# Redesigning a minibinder against the transcriptional regulator MraZ

The target is the transcriptional regulator MraZ from Alteromonadaceae.

Target sequence: MLRGSHSLTMDDKGRIAIPTRYRDLFQEESDGVVICTISVNQRCLMLYPLHEWEQVERKLIKLSDMDPQQSRVKRLLLGNANEAEIDKKNGRLLIPAPLRNYARMQKQLLLSGRINKFEIWAQEEWDKQMEDDILAMQSPDSELSPALQGLSL

Starting binder, a 90-residue minibinder: GTITILITFYTTIIINNIQQQQQQEEEDEDLDDAEVAEEAAAAAADIAELLAALANVNDDEELWLAIREFKRRRRQRRRLRRLRRRLRRQ

Predicted starting complex, target first:
Amino acid sequence: MLRGSHSLTMDDKGRIAIPTRYRDLFQEESDGVVICTISVNQRCLMLYPLHEWEQVERKLIKLSDMDPQQSRVKRLLLGNANEAEIDKKNGRLLIPAPLRNYARMQKQLLLSGRINKFEIWAQEEWDKQMEDDILAMQSPDSELSPALQGLSL
Amino acid sequence: GTITILITFYTTIIINNIQQQQQQEEEDEDLDDAEVAEEAAAAAADIAELLAALANVNDDEELWLAIREFKRRRRQRRRLRRLRRRLRRQ
Repeated sequence: MLRGSHSLTMDDKGRIAIPTRYRDLFQEESDGVVICTISVNQRCLMLYPLHEWEQVERKLIKLSDMDPQQSRVKRLLLGNANEAEIDKKNGRLLIPAPLRNYARMQKQLLLSGRINKFEIWAQEEWDKQMEDDILAMQSPDSELSPALQGLSL
Repeated sequence: GTITILITFYTTIIINNIQQQQQQEEEDEDLDDAEVAEEAAAAAADIAELLAALANVNDDEELWLAIREFKRRRRQRRRLRRLRRRLRRQ
């Protein structure tokens, strides 16, 4: 499972080093293959091990091309999906320039574990998102969705 | 109908990704003219294989499986070409 937050620095060519504790997991479960695509809800990227991406892709294929919103999600997620391999020697991964531009990446990045994937954020975008999320949860008008009701936090 | 639209959409995306990966490989590995020609021929062969694999697909499950198997085979071929190139350069 992919958990926690990890500060990263991107190099001049757009490469990041995958945290060492996850490199063996990616090699054993996905043969070192990852898929990077955009998030449609936030200015970040999603990084999936191959086996997890295949499950997501299978679901995306079943969305209706006749529904405008479903078609848009398919186009955005599949159209921006980039398959890459983590370098076995140094654990580095290249993020293509179009994806870096979408996420407004500079040198300082944050890798956020989301169980079956990582999110890759520009540090500044992460900080803004966390502040906004905190303010939204503290709003007097906020309502918990049904899935959140009943959770013991 | 609907499957034809999906096939066309996936074909376009995959071809674009093949071409982008070829361009990235040329820059990252400092390929010479012969190596560039080899990668271009491989990309063309990959595209021809993709089109053949999708020619008889009739539903989204067949499409999914065909794409997955195509990507698996292509990945193995690319890894072998990179290994051979690195061994020649030693």

Nothing here was tested in the lab: the structures and the effects on binding are all model predictions.

## Arg82 to Trp

The first mutation was in helix 3 of the binder, where Arg82 formed a salt bridge with the target's Glu85. Tryptophan took its place.

Predicted binding was reduced, so the starting design remained the parent sequence. Trp82 made no lasting contact with the target, and the binder's Arg86 now sat near the target's Lys89, a residue of like charge. Tryptophan is large but uncharged, so it probably could not replace the lost attraction to Glu85.

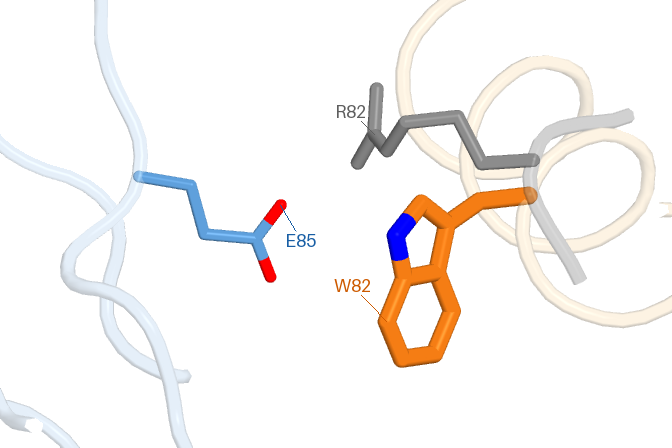
Arg82 to Trp beside the target's Glu85, with the old side chain in gray, the new one in orange and the target in blue. These views use one predicted model apiece and draw its polar contacts as dashes; the text counts only contacts that most of the models share.

## Glu61 to Pro

Glu61, also in helix 3 of the binder, formed a salt bridge with the target's Arg58. This round replaced it with proline.

The change was computed to be unfavorable, and the parent sequence stayed as it was. Pro61 had no stable contact of its own. Binder residues Asn17, Gln24 and Asp28 picked up new contacts, but Asp60 lost its contact with the target's Ile61. The likely reason is that proline has no charge to offer Arg58 and fits poorly within a helix.

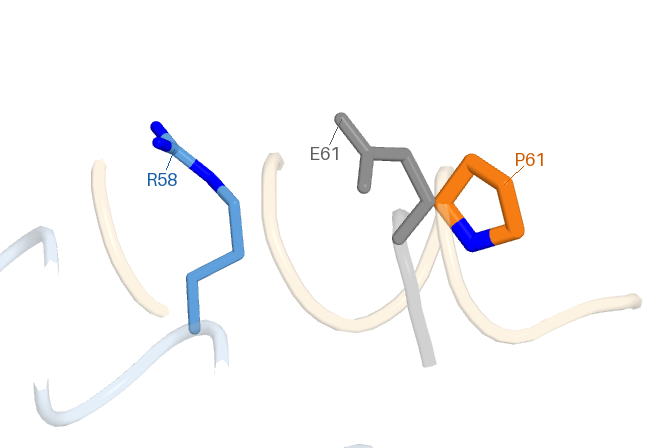
Glu61 to Pro near the target's Arg58.

## Gln24 to Tyr, Asp60 to Leu, Trp64 to Tyr and Arg75 to His

Four mutations came together. In helix 1 of the binder, Gln24 lay against the target's Leu94. In helix 3, Asp60 touched Ile61, Trp64 covered Glu54, Glu57, Arg58 and Ile61, and Arg75 touched Val33 while forming a salt bridge with Glu83.

Predicted binding was greatly reduced, and the parent sequence was retained. The model no longer settled on a reliable docked arrangement, so there are no new contacts to interpret. Nor can this round say which of the four mutations did the damage.

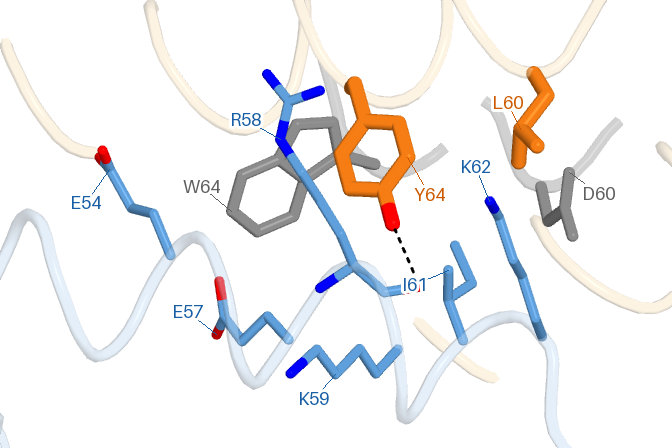
Trp64 to Tyr and Asp60 to Leu, with the target's Glu54, Glu57, Arg58, Lys59, Ile61 and Lys62.

## Arg79 to Glu

Arg79, in helix 3 of the binder, formed salt bridges with the target's Asp31 and Glu85, and its side chain also hydrogen-bonded to the backbone of Asp31. Here it became glutamate.

This was computed to be strongly unfavorable, so Arg79 stayed. The model gave no dependable placement for the new side chain. A negative charge facing two acidic residues would be expected to repel them, which probably explains the result.

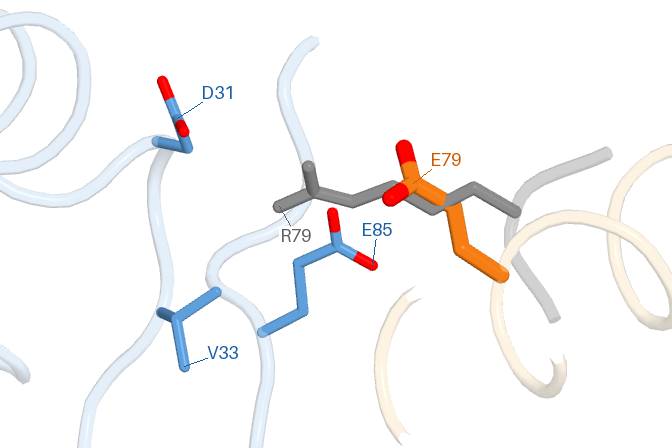
Arg79 to Glu, facing the target's Asp31, Val33 and Glu85.

## Tyr10 to Arg

Tyr10, in helix 1 of the binder, rested against the target's Glu57, Ile61 and Leu78. This mutation exchanged its aromatic ring for a positive charge.

The model predicted reduced binding, and the parent sequence did not change. Arg10 did form a salt bridge with Glu57, but its contacts with Ile61 and Leu78 were gone, as was the one between the binder's Asp60 and Ile61. The new charge pair may not have made up for the lost nonpolar contact, though the contacts alone do not settle it.

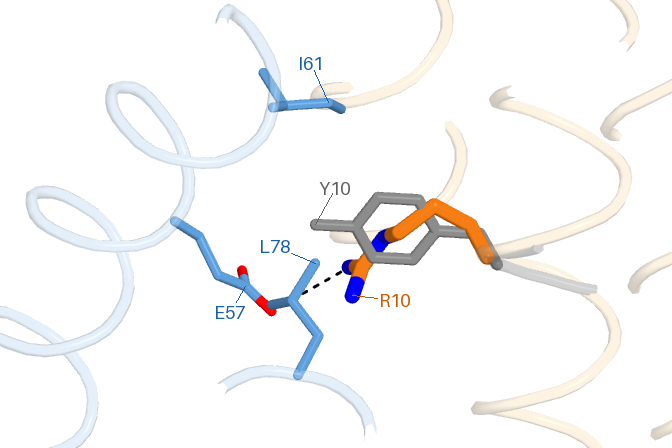
Tyr10 to Arg, with the target's Glu57, Ile61 and Leu78.

## Arg79 to Asn

This round returned to Arg79 and its partners, Asp31 and Glu85 on the target. Asparagine is polar but shorter and uncharged.

Predicted binding again fell sharply, and arginine was kept. No trustworthy docked arrangement emerged. Asparagine cannot form a salt bridge, so polarity without positive charge was probably not enough.

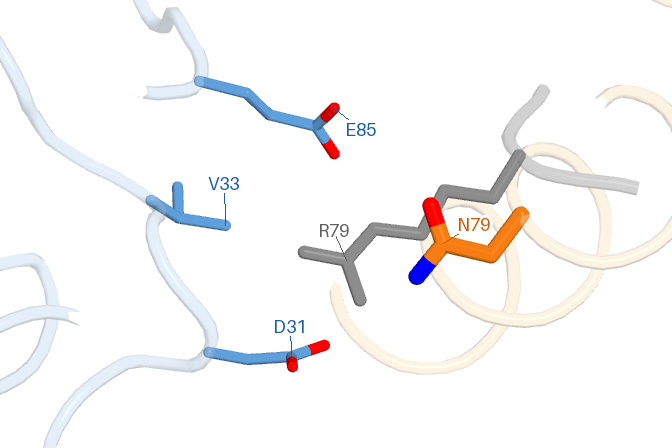
Arg79 to Asn, with the target's Asp31, Val33 and Glu85.

## Glu61 to Asp

Glu61 still had its salt bridge with the target's Arg58. Aspartate keeps the negative charge on a side chain that is shorter by one carbon.

Predicted binding was improved, and Asp61 entered the parent sequence. The new residue formed salt bridges with both Arg58 and Lys62 on the target. Reaching a second positive partner is the probable source of the gain.

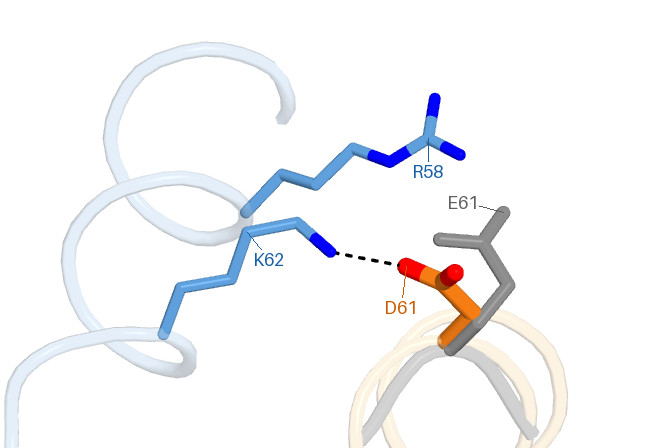
Glu61 to Asp, between the target's Arg58 and Lys62.

## Phe9 to Gln, Ile13 to Thr, Trp64 to Met and Arg79 to Lys

Another set of four covered both helices. Phe9 touched the target's Arg75 and Leu78, and Ile13 touched Leu78 and Gly79. Trp64 lay over Glu54, Glu57, Arg58 and Ile61 and hydrogen-bonded to the backbone of Glu54. Arg79 still held Asp31 and Glu85.

The set was computed to be unfavorable, and none of it was carried forward. Gln9 and Thr13 gained hydrogen bonds to the target's backbone, but Met64 touched only Glu57 and Ile61, and Lys79 kept Asp31 while losing Glu85. The salt bridges of the binder's Asp61 and Lys71 also disappeared. These losses may outweigh the new hydrogen bonds, but no single mutation can be blamed.

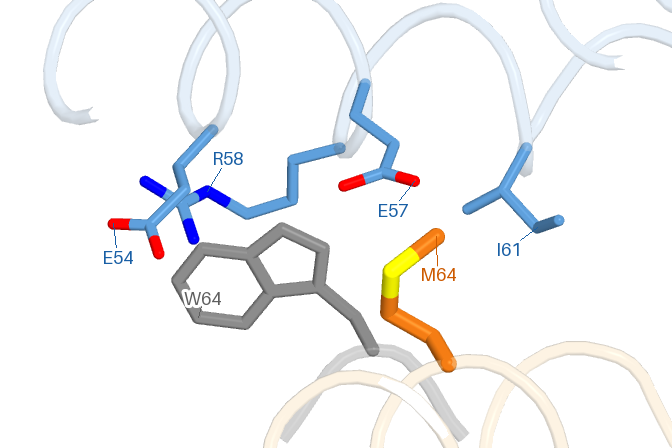
Trp64 to Met, with the target's Glu54, Glu57, Arg58 and Ile61.

## Arg75 to Glu

Arg75, in helix 3 of the binder, touched the target's Val33 and formed a salt bridge with Glu83. This mutation reversed its charge.

A large loss of predicted binding followed, and the parent sequence kept its arginine. The model offered no firm docked arrangement. Repulsion between Glu75 and the target's Glu83 is the likely cause.

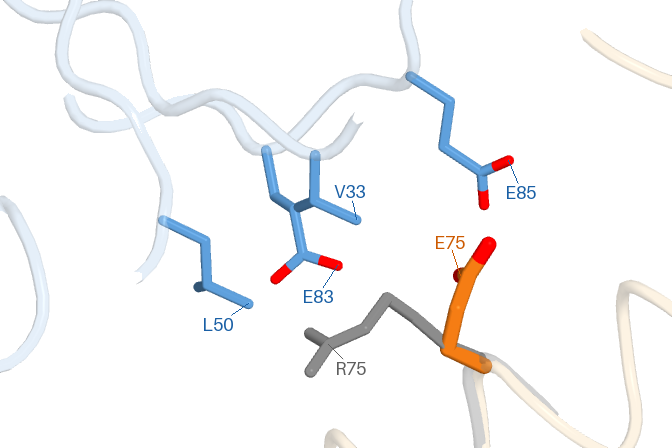
Arg75 to Glu, laid onto the parent's pose, with the target's Val33, Leu50, Glu83 and Glu85.

## Arg75 to Lys

The same arginine, with the same contacts to Val33 and Glu83, was next replaced by lysine, which preserves the positive charge.

This too was computed to be highly unfavorable, and Arg75 remained. With no reliable arrangement to examine, the contacts cannot explain why. The result does suggest that charge alone is not sufficient here, and that arginine's larger head group may matter.

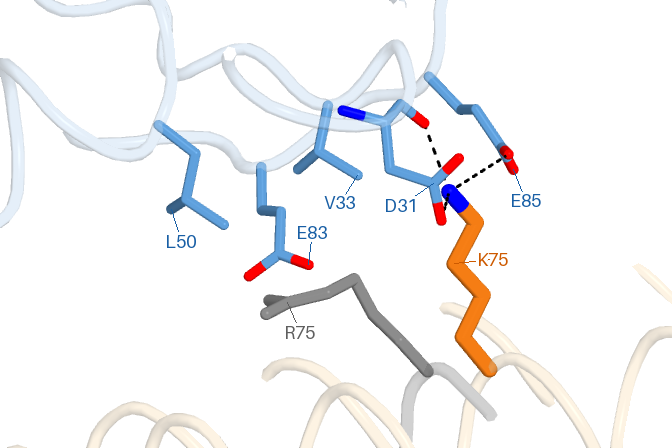
Arg75 to Lys, with the target's Asp31, Val33, Leu50, Glu83 and Glu85.

## Phe9 to Asp, Asp61 to Glu, Trp64 to Arg and Arg75 to Ile

This set altered Phe9, which touched the target's Arg75 and Leu78; Asp61, with its salt bridges to Arg58 and Lys62; Trp64, with its broad contact around Glu54, Glu57, Arg58 and Ile61; and the binder's Arg75, paired with Glu83.

Predicted binding was much reduced, and all four parent residues were retained. The docked arrangement was again uncertain. Isoleucine cannot pair with Glu83, and Arg64 would bring positive charge close to the target's Arg58, but the separate contributions remain unknown.

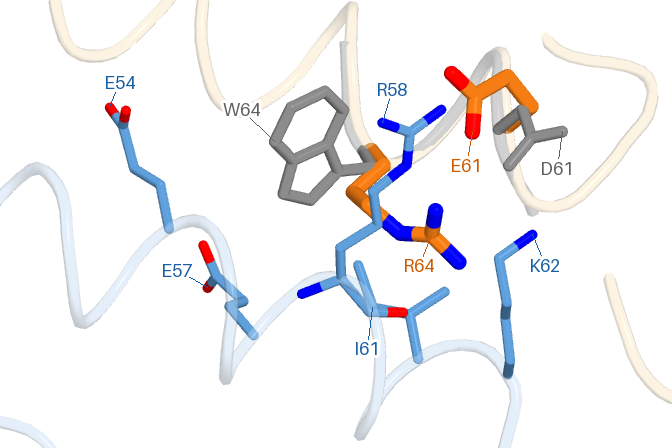
Trp64 to Arg and Asp61 to Glu, laid onto the parent's pose, with the target's Glu54, Glu57, Arg58, Ile61 and Lys62.

## Phe9 to Asn

Here Phe9 changed alone. Its ring touched the target's Arg75 and Leu78, and asparagine put a smaller, polar side chain in its place.

Predicted binding was greatly improved, and Asn9 joined the parent sequence. It formed a hydrogen bond with the target's Asp65. Elsewhere, the binder's Ile5 gained contact with Asp65, Asn17 with the backbone of Leu78 and Asp28 with Leu94, while Ile13 lost Gly79 and Asp60 lost Ile61. A polar side chain probably suits the surroundings of Asp65 better than an aromatic ring, although this hardly accounts for so large a gain.

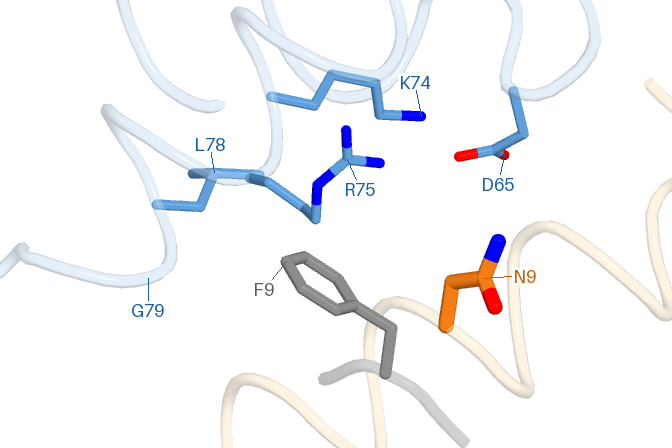
Phe9 to Asn, with the target's Asp65, Lys74, Arg75, Leu78 and Gly79.

## Asn9 to Gln, Gln21 to Gly, Asp28 to Asn and Arg75 to His

Asn9 was hydrogen-bonded to the target's Asp65, and Gln21 to the backbone of Glu83. Asp28 touched Leu94, and the binder's Arg75 held Val33 and Glu83. All four changed at once.

The combination was predicted to bind far less well, leaving the parent sequence intact. No dependable arrangement was found. Glycine has no side chain with which to replace Gln21's hydrogen bond, but the round does not show how much that mattered.

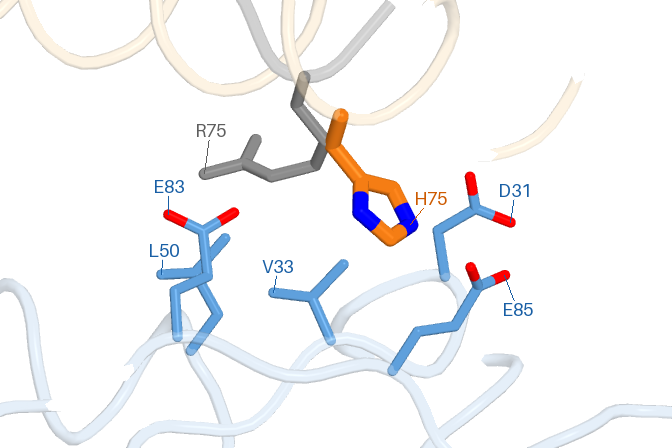
Arg75 to His, with the target's Asp31, Val33, Leu50, Glu83 and Glu85.

## Asp28 to Glu

Asp28, near the end of helix 1 in the binder, touched the target's Leu94. Glutamate is one carbon longer and carries the same charge.

Predicted binding was essentially unchanged, and the parent sequence kept Asp28. Glu28 made the same contact with Leu94, which fits so conservative a swap.

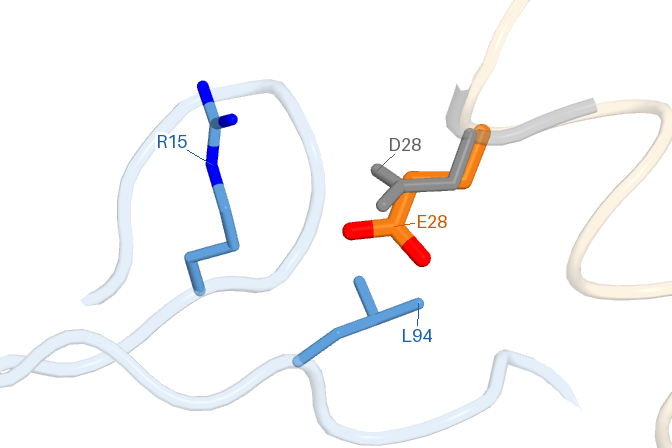
Asp28 to Glu, with the target's Arg15 and Leu94.

## Gly1 to Ser, Leu6 to Gln, Tyr10 to Thr and Asp60 to Leu

Gly1 had no lasting contact with the target. Leu6 touched Ile61. Tyr10 lay against Glu57, Ile61 and Leu78 and hydrogen-bonded to Glu57, while Asp60 formed a salt bridge with Lys62.

Together the four were computed to be favorable, and all were carried forward. Gln6 hydrogen-bonded to the backbone of the target's Leu63 and touched Asp65, Thr10 hydrogen-bonded to Lys74, and Leu60 rested on Lys62. Ser1 still touched nothing. The binder's Ile13 gained Lys74 and Arg75, while Ile5 lost Asp65. Polar contacts were both won and lost, so the source of the gain is unclear.

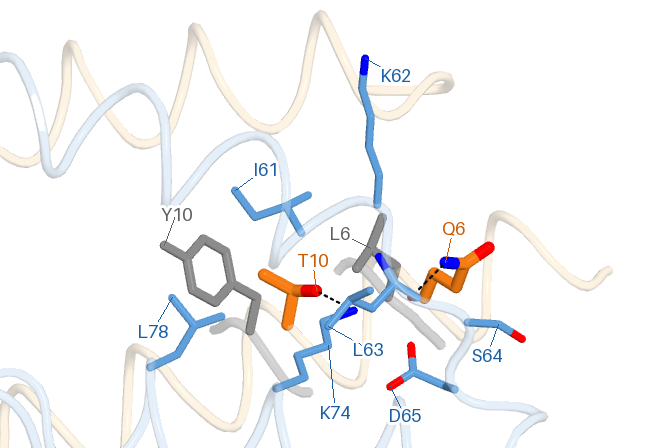
Leu6 to Gln and Tyr10 to Thr, with the target's Ile61, Lys62, Leu63, Ser64, Asp65, Lys74 and Leu78.

## The final design

This last parent sequence is the best design overall, with predicted binding greatly improved over the start. It carries Gly1 to Ser, Leu6 to Gln, Phe9 to Asn, Tyr10 to Thr, Asp60 to Leu and Glu61 to Asp.

Final binder: STITIQITNTTTIIINNIQQQQQQEEEDEDLDDAEVAEEAAAAAADIAELLAALANVNDLDELWLAIREFKRRRRQRRRLRRLRRRLRRQ

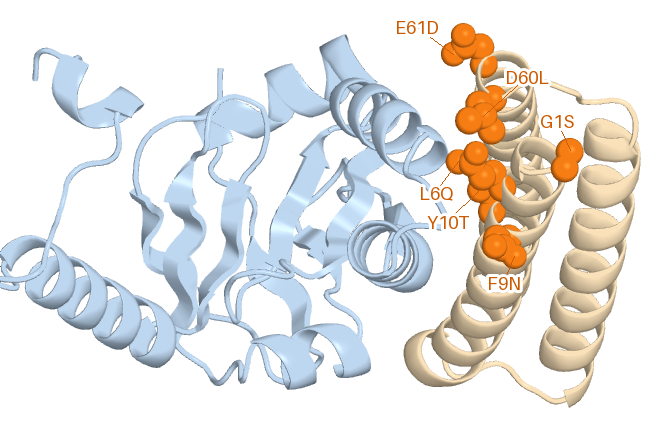
The whole final complex, with the target in pale blue, the binder in pale orange and the side chains that differ from the start shown as orange spheres.

## What this target wants from a binder

The predictions favor arginine at binder positions 75 and 79, facing the target's acidic Glu83, Asp31 and Glu85. At 75, glutamate and even lysine were each strongly unfavorable alone. At 79, so were glutamate and asparagine; lysine was tried only within an unfavorable set. Arg82 is also better left in place than changed to tryptophan.

Position 61 favors a short acidic side chain that can pair with the target's Arg58 and Lys62. Aspartate was predicted to be better than glutamate, and proline is best avoided.

At position 9, asparagine near the target's Asp65 was strongly favored over phenylalanine. Glutamine and aspartate appeared there only in unfavorable sets, so their own effects are unknown. Position 10 is less clear: arginine in place of tyrosine was unfavorable, while threonine arrived in a favorable set. Gln6 and Leu60 came with that same set, and leucine at 60 had also been part of a very unfavorable one, so neither has earned separate credit.

Trp64 keeps a broad contact around the target's Glu54, Glu57, Arg58 and Ile61. Every set that replaced it was unfavorable, which makes keeping it the cautious choice, not a proven need. The same caution applies to Gln21, with its hydrogen bond to the backbone of Glu83. Position 28 tolerates either aspartate or glutamate.

Overall, the predictions favor positive charge opposite the target's acidic strand residues, negative charge opposite Arg58 and Lys62, and a small polar side chain near Asp65. Above all, they advise against giving up the arginines at 75 and 79.